Client: The target is a (2Fe-2S) ferredoxin domain-containing protein from Spirochaetota.

Target sequence: MEQKAEKHRITICMGSSCFSRGNSVNAELVQRLIQEGKIRAELQDAEVTGTLCEGLCKDGPIVIIDGIIHRQVTPMVLQDLLTSSNRVRERA

Starting binder: SRRREAFKSILVEEIAALKRLARKAVKSKRYRRFVLSELDVIEANADLYAEAIARNRLAALLMIDIFQVFGRTDKNLKPLADRFERRVRRVLQ

Folding the sequences together gives this model.
């Protein structure tokens, strides 16, 4: 297949602005959701990496999911981002 | 805690060494300024970083990624990025 399965990626900005604004807590949340199996199924084996802000510090905390930059990511927002699913039918 | 203090010692020592190396070995003035500025910010918040790393294995791995970003971007910094990784992983095991 020409389509190689690419791992999903979660990138967490660990620069001091993002870190102090909540990404330290967000990193704990990511770890917990993965360990408990509560993260969206496609993200269970995601590559989780750290980065430094590149001009986005004032919009922190920054979390990037599959190349999409999410700004002002509180723990509640992050939980929704990582647990909400297009699998709404699974509840039925 | 003993783990927090170990991580703080690693951060303080390795940031100091990396700043010294960047000043003399990173040729790009723009990149050198960037590296030094980011390290200054991490150093000023070393207690917060050490606490997070001590509480959260993933946070420790993410900090390794930060130092490896420096090493990937300028090969002169790679040996210290690798040393930082080895020291952090030893505490994590």
């Amino acid at each position: 297949m020409e389509q190689k399965a690419e791992k999903h990626r979660i990138t967490i900005c660990m620069g001091s602005s993002c870190f102090s604004r909540g990404n330290s807590v967000n990193a704990e949340l990511v770890q917990r959701l993965i360990q408990e199996g509560k993260i969206r199924a496609e993200l269970q084996d995601a590559e989780v990496t750290g980065t430094l802000c590149e001009g986005l510090c004032k919009d922190g905390p920054i979390v990037i999911i599959d190349g999409i930059i999410h700004r002002q990511v509180t723990p509640m927002v992050l939980q929704d981002l990582l647990t909400s699913s297009n699998r709404v039918r699974e509840r039925a | 805690s003993r783990r927090r203090e170990a991580f703080k010692s690693i951060l303080v020592e390795e940031i100091a060494a990396l700043k010294r190396l960047a000043r003399k070995a990173v040729k790009s003035k723009r990149y050198r300024r960037f590296v030094l500025s980011e390290l200054d910010v991490i150093e000023a918040n070393a207690d917060l970083y050490a606490e997070a790393i001590a509480r959260n294995r993933l946070a420790a791995l993410l900090m390794i990624d930060i130092f490896q970003v420096f090493g990937r971007t300028d090969k002169n910094l790679k040996p210290l990025a690798d040393r930082f990784e080895r020291r952090v992983r030893r505490v994590l095991q």

All structures and binding effects discussed here are computed predictions, not measurements.

What does R55K, in the binder's second helix, do?

Consultant: Predicted binding is about the same. Arg55 forms a salt bridge with the target's Glu28, whereas the shorter lysine hardly reaches it. That suggests the bridge adds little, at least while the positive charge remains. The starting design stays as the current lead.

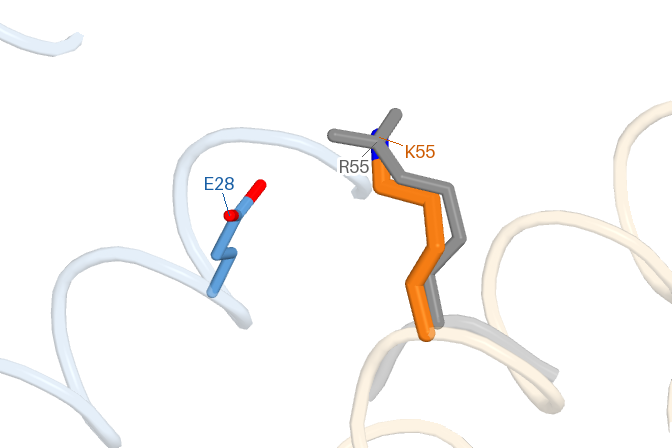
R55K beside target Glu28, with the old side chain in gray, the new one in orange and target residues in blue. Dashes in these pictures mark polar contacts in a single prediction; a bond that most other predictions lack is treated as absent in the text.

Client: And L58H, early in the third helix?

Consultant: This mutant is a poorer predicted binder. Leu58 rests against the target's Val30, Gln31 and Val48, and its backbone hydrogen-bonds to Gln31. Histidine cannot be placed reliably, but a polar ring is probably a poor match for the valines.

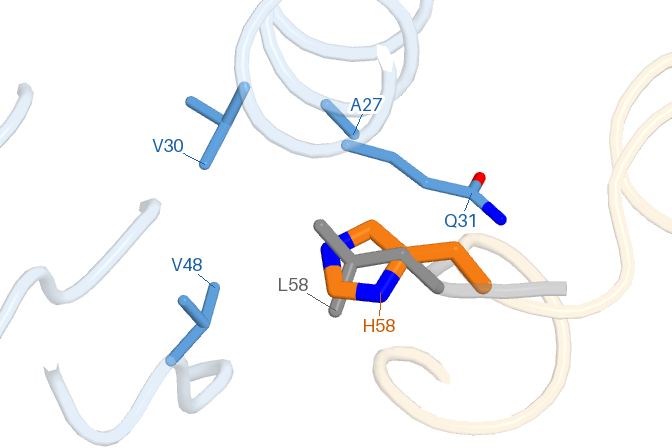
L58H with target Ala27, Val30, Gln31 and Val48.

Client: What about D65L, farther along that helix?

Consultant: It is predicted to weaken binding greatly. Asp65 lies against the target's Gly50, in a strand, and hydrogen-bonds to its backbone. Leucine's position is uncertain, but its side chain cannot make that bond and may leave a backbone group without a partner.

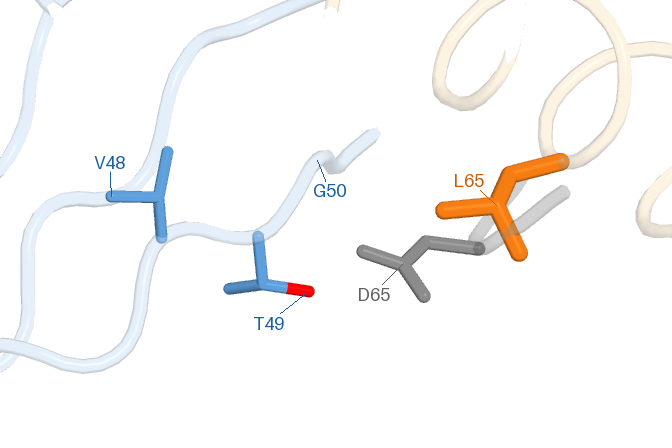
D65L with target Val48, Thr49 and Gly50.

Client: How does A52H fare in the second helix?

Consultant: It leaves predicted binding essentially unchanged. Ala52 touches the target's Phe19. Histidine keeps that contact, reaches target Ser24 and hydrogen-bonds to Glu28. Meanwhile, the binder's Asn56 loses its bond to the backbone of target Ala27, and binder Met63 leaves target Met14. The gains and losses may cancel, and the swap is not kept.

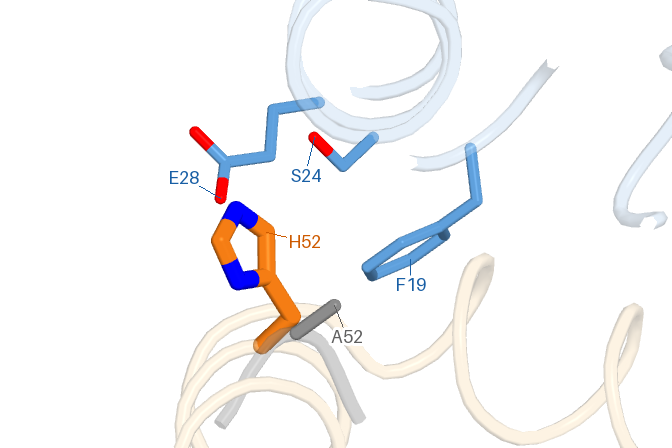
A52H with target Phe19, Ser24 and Glu28.

Client: What happens with L62S, in the third helix?

Consultant: The mutant is a far poorer predicted binder. Leu62 nestles among the target's Ile12, Met14, Val48, Thr49 and Gly50, a largely nonpolar patch formed mostly by strands. There is no dependable placement for serine, which is presumably too small and polar to cover that surface.

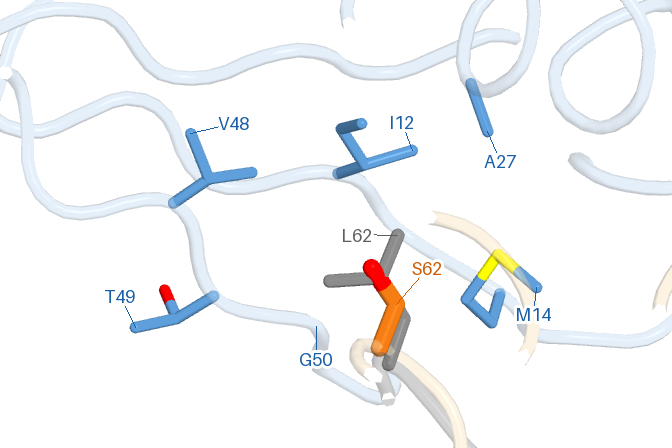
L62S with target Ile12, Met14, Ala27, Val48, Thr49 and Gly50.

Client: Back at binder position 58, what does L58T do?

Consultant: It is predicted to weaken binding. Threonine keeps the backbone bond to target Gln31 and adds a side-chain bond to it, but gives up leucine's contacts with Val30 and Val48. The binder's Asn56 also loses its hydrogen bonds to target Ala27 and Gln31. Together with the histidine result, this suggests that nonpolar contact with the valines matters more than an added polar bond.

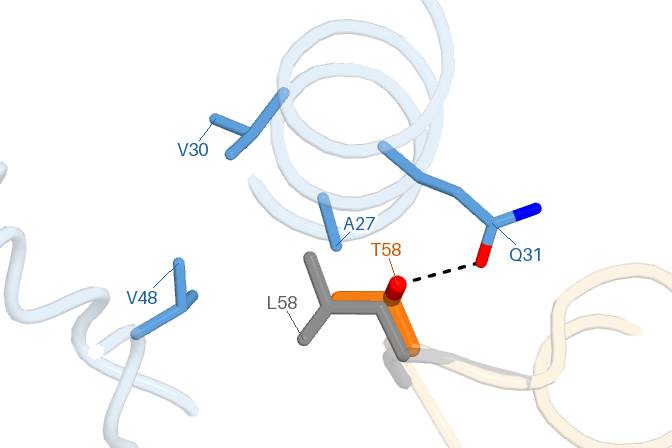
L58T with target Ala27, Val30, Gln31 and Val48.

Client: And I66A, also in the third helix?

Consultant: This swap is predicted to strengthen binding greatly, and the mutant becomes the current lead. Ile66 presses on the target's Met14, Thr51 and Leu52, while alanine touches only Leu52. The binder's Val69 now meets target Thr51, although the backbone of binder Arg57 loses its bond to target Gln31. Possibly the bulky, branched isoleucine crowds the interface, and alanine, which also favors helices, lets this one settle better.

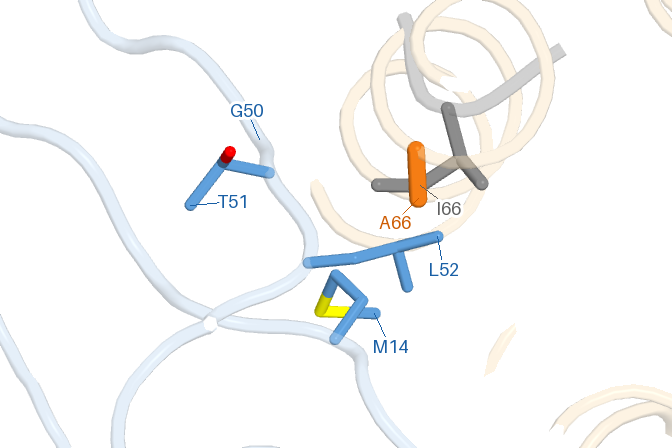
I66A with target Met14, Gly50, Thr51 and Leu52.

Client: With Ala66 in place, what does R30N do in the second helix?

Consultant: There is no appreciable change in predicted binding. In the current lead, Arg30 makes a salt bridge with Glu54 in a target loop, and asparagine has no lasting contact with the target. As at binder position 55, a charge pair seems dispensable, perhaps because water competes for both partners. Arg30 stays.

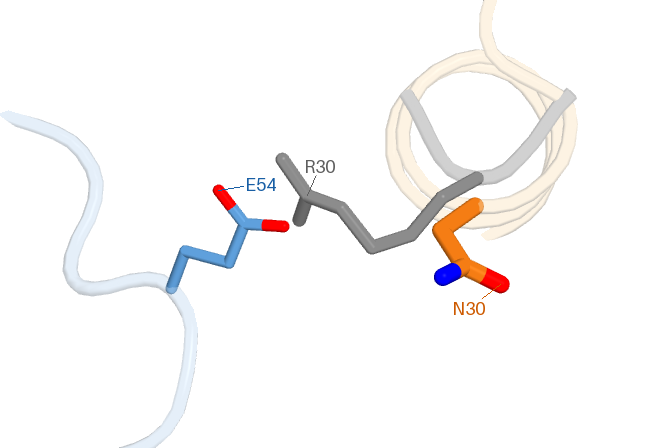
R30N with target Glu54.

Client: How about E38F, in the same helix?

Consultant: That gives a much poorer predicted binder. In the current lead, Glu38 hydrogen-bonds to the backbone and side chain of target Ser16. Phenylalanine instead lies against target Gly15 and Leu52. Binder Ala66 gains contact with target Met14, while binder Val69 loses target Thr51. The ring cannot replace the polar bonds, and its bulk may disturb the neighboring fit.

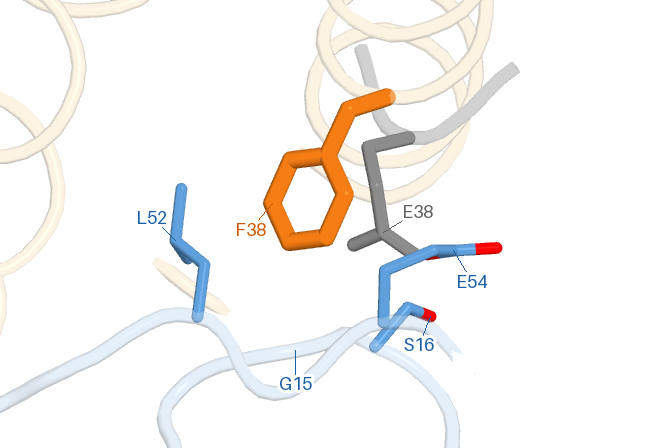
E38F with target Gly15, Ser16, Leu52 and Glu54.

Client: And F34M, a turn earlier?

Consultant: Predicted binding holds level, so the current lead stands. Phe34 touches target Glu54, whereas methionine finds no steady partner. Elsewhere, binder Leu48 picks up target Ser20, and binder Ala66 picks up target Met14. Either the ring contributes little or those gains make up for it.

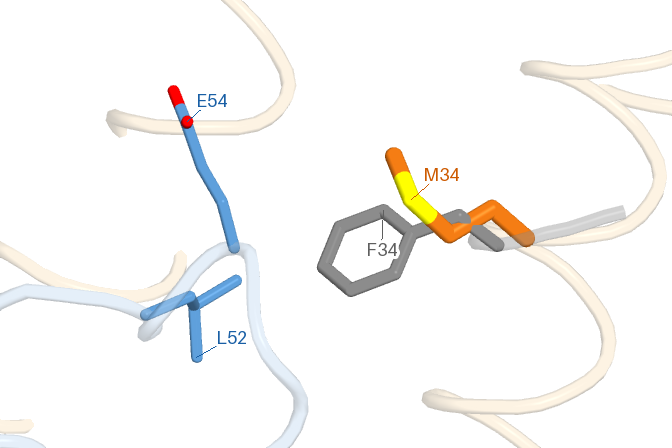
F34M with target Leu52 and Glu54.

Client: What does M63F do in the third helix?

Consultant: It is neither a better nor a poorer predicted binder, and is not carried forward. Met63 contacts target Met14, and phenylalanine reaches both Met14 and Phe19. However, binder Leu48 comes off Phe19, and binder Tyr49 loses its hydrogen bond to the Met14 backbone. The ring appears to trade contacts with its neighbors for no net benefit.

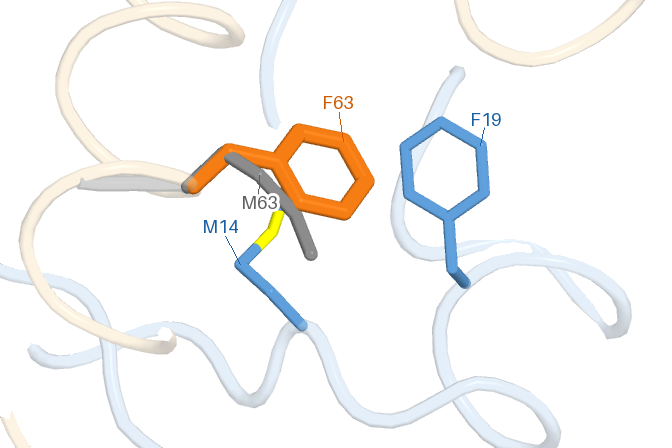
M63F with target Met14 and Phe19.

Client: What about A59W, a turn before that?

Consultant: The swap is predicted to weaken binding. Ala59 only grazes the target's Met14 and Ala27. Tryptophan spreads over both, along with Phe19, Asn23, Ser24 and Glu28, and hydrogen-bonds to Glu28. Binder Leu58 gains target Ala27 but loses Val30 and its backbone bond to Gln31. Binder Asn56 leaves target Glu28, while binder Ala66 gains target Met14. The large ring may win its contacts by displacing more useful ones.

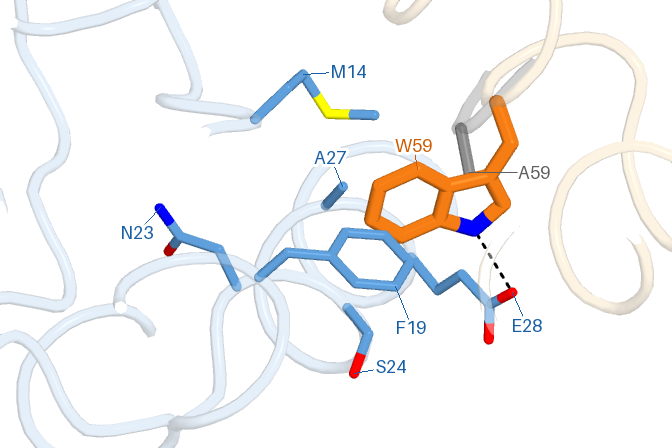
A59W with target Met14, Phe19, Asn23, Ser24, Ala27 and Glu28.

Client: How does L62K fare in that helix?

Consultant: It is predicted to weaken binding sharply. Lysine has no reliable modelled position on the patch that leucine covers, around target Ile12, Met14 and Val48. Burying a charge there would be costly. Since small serine and long lysine both fare badly, the likely requirement is a well-fitting nonpolar side chain.

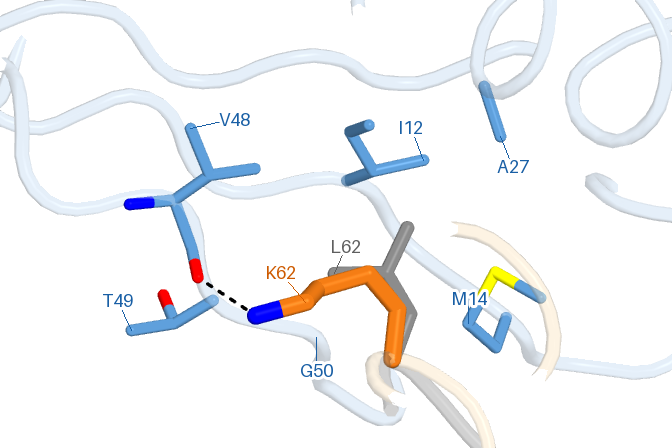
L62K with target Ile12, Met14, Ala27, Val48, Thr49 and Gly50.

Client: And E38D, in the second helix?

Consultant: The mutant is a poorer predicted binder. Aspartate makes the same kinds of hydrogen bond to target Ser16 as glutamate, and binder Ala66 gains target Met14, so the contacts do not explain the drop. Glutamate's longer reach or greater preference for helices may matter, as the Ser16 bonds alone are evidently not enough.

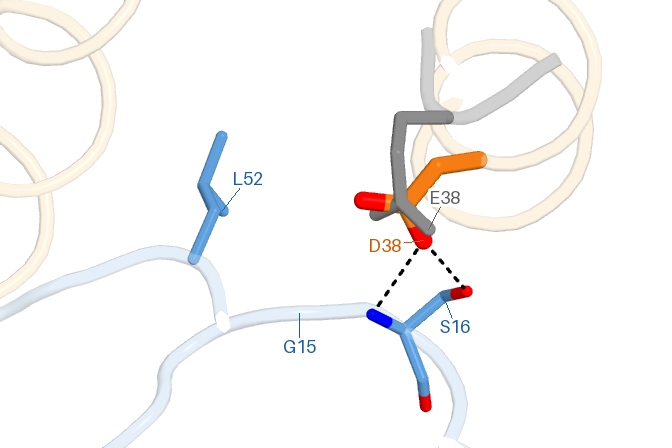
E38D with target Gly15, Ser16 and Leu52.

Client: Returning to the third helix, what does A59T do?

Consultant: It is predicted to strengthen binding, and joins I66A in the current lead. Like alanine, threonine only brushes target Met14 and Ala27, but it also comes near Phe19, Ser24 and Glu28. Binder Ala66 gains target Met14. The binder's Leu48 loses target Phe19, and its Tyr49 and Asn56 lose hydrogen bonds to target Met14 and Gln31, respectively. These changes give no clear reason for the gain. Perhaps threonine fills a small gap that tryptophan overfills.

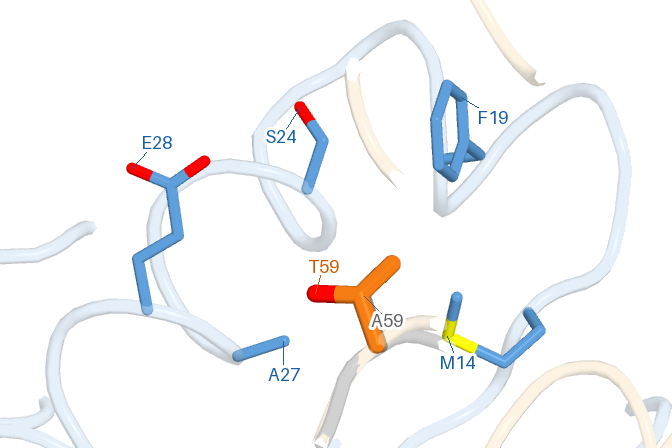
A59T with target Met14, Phe19, Ser24, Ala27 and Glu28.

Client: What happens with V41G, in the second helix?

Consultant: This is a better predicted binder, making V41G/A59T/I66A the current lead. Val41 sits against target Ser16, which glycine scarcely touches. Binder Leu48 now contacts target Phe19 and Ser20, and binder Tyr49 recovers its bond to the target's Met14 backbone, although binder Glu38 loses its bonds to Ser16. Glycine usually destabilizes a helix, but removing the side chain may let this one lie more snugly against the target.

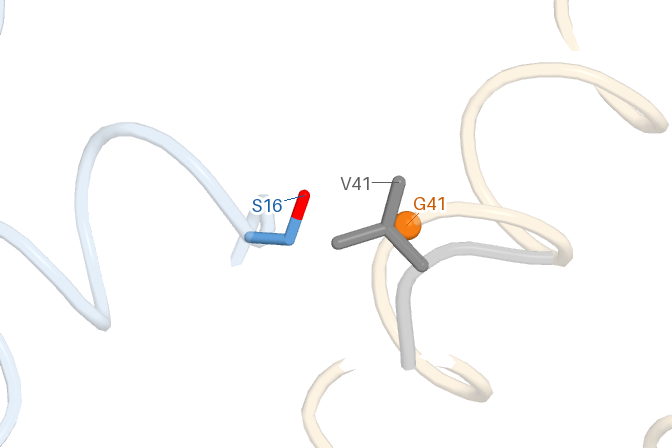
V41G with target Ser16.

Client: And next door, I42V?

Consultant: It makes no real difference to predicted binding. Isoleucine and valine both merely skim target Ser16, so trimming the side chain probably removes nothing the interface uses. Ile42 is retained.

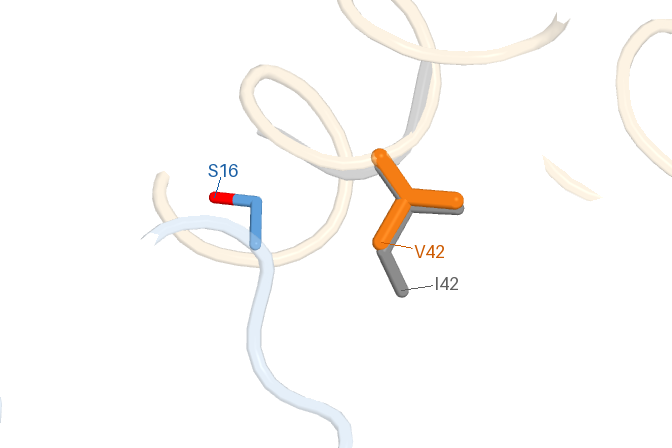
I42V with target Ser16.

Client: What about V69I, in the third helix?

Consultant: The mutant is on a par with the current lead in predicted binding. Either side chain rests on target Thr51 and Leu52, so there seems to be room for the extra carbon but no reward for it. Binder Asn56 gains contact and a hydrogen bond with target Gln31, without evident benefit. Val69 stays.

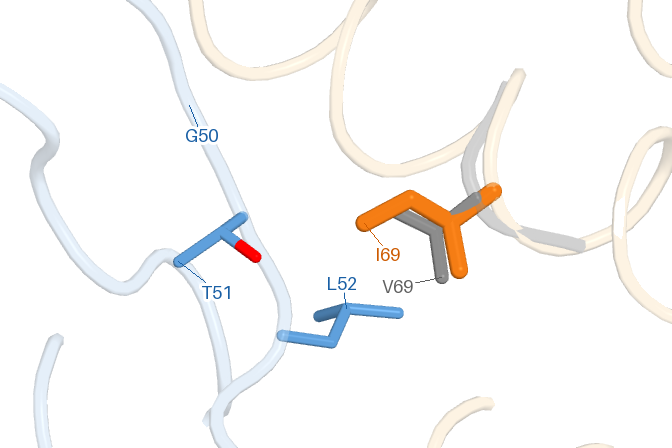
V69I with target Gly50, Thr51 and Leu52.

Client: How does N45M fare in the second helix?

Consultant: Predicted binding is much the same, and the swap is not kept. Asn45 makes only glancing contact with target Ser16 and Ser20, while methionine lies against both and Phe19. In exchange, binder Leu48 loses Phe19 and Ser20, and binder Tyr49 no longer rests on Ser16. Methionine seems to take over surface its neighbors already cover.

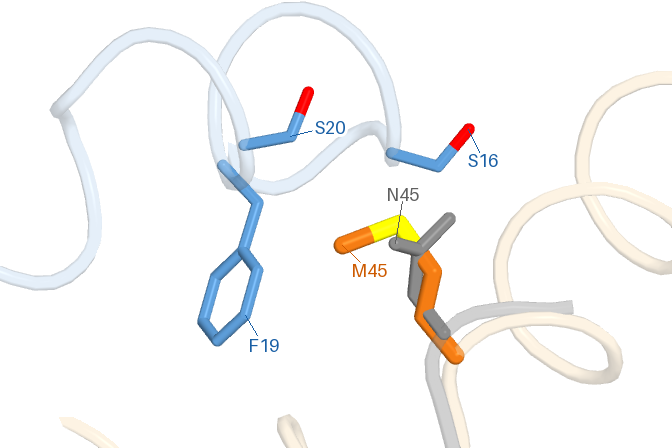
N45M with target Ser16, Phe19 and Ser20.

Client: Which design comes out best overall?

Consultant: V41G/A59T/I66A, a far better predicted binder than the starting design, with a confidently modelled interface.

Its sequence is: SRRREAFKSILVEEIAALKRLARKAVKSKRYRRFVLSELDGIEANADLYAEAIARNRLTALLMIDAFQVFGRTDKNLKPLADRFERRVRRVLQ

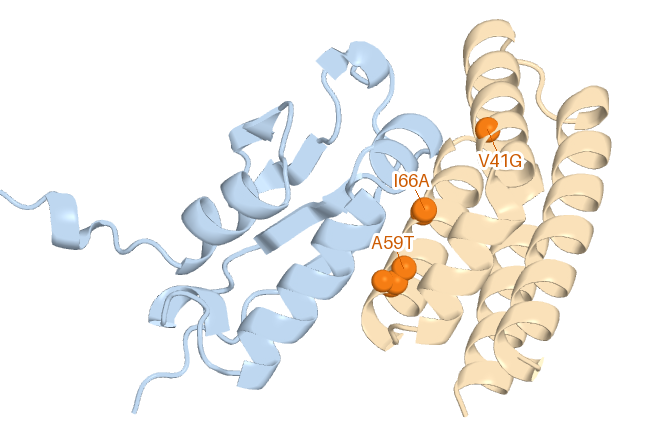
The whole final complex, with the target in pale blue, the binder in pale orange and the swaps V41G/A59T/I66A as orange spheres.

Client: What does this target want from a binder?

Consultant: The predictions favor nonpolar anchors on the binder's third helix: Leu62 on the patch around target Ile12, Met14 and Val48, and Leu58 against target Val30 and Val48. Beside them, they favor binder Asp65, which can hydrogen-bond to the target's Gly50 backbone. On the second helix, glutamate is preferred at position 38 over aspartate or phenylalanine, though the reason is unsettled, since in the best design it touches target Leu52 and lacks the Ser16 bonds.

Around those anchors, the binder's Leu48, Tyr49 and Ala52 cover target Phe19, with Tyr49 also bonding to the target backbone from Met14 to Ser16. The binder's Val69 and Phe70 cover target Leu52. Leu48, Tyr49 and Phe70 are never swapped, so their roles rest on modelled contacts alone.

Elsewhere, the predictions favor small side chains: alanine at binder position 66, glycine at 41, and threonine at 59, where it meets target Phe19 in the best design. They argue against polar or charged replacements for the leucine anchors, a nonpolar replacement for Asp65, and large rings at 38 or 59. They give little weight to the salt bridges with target Glu28 and Glu54, and no reward to a larger side chain that gains its contacts at its neighbors' expense.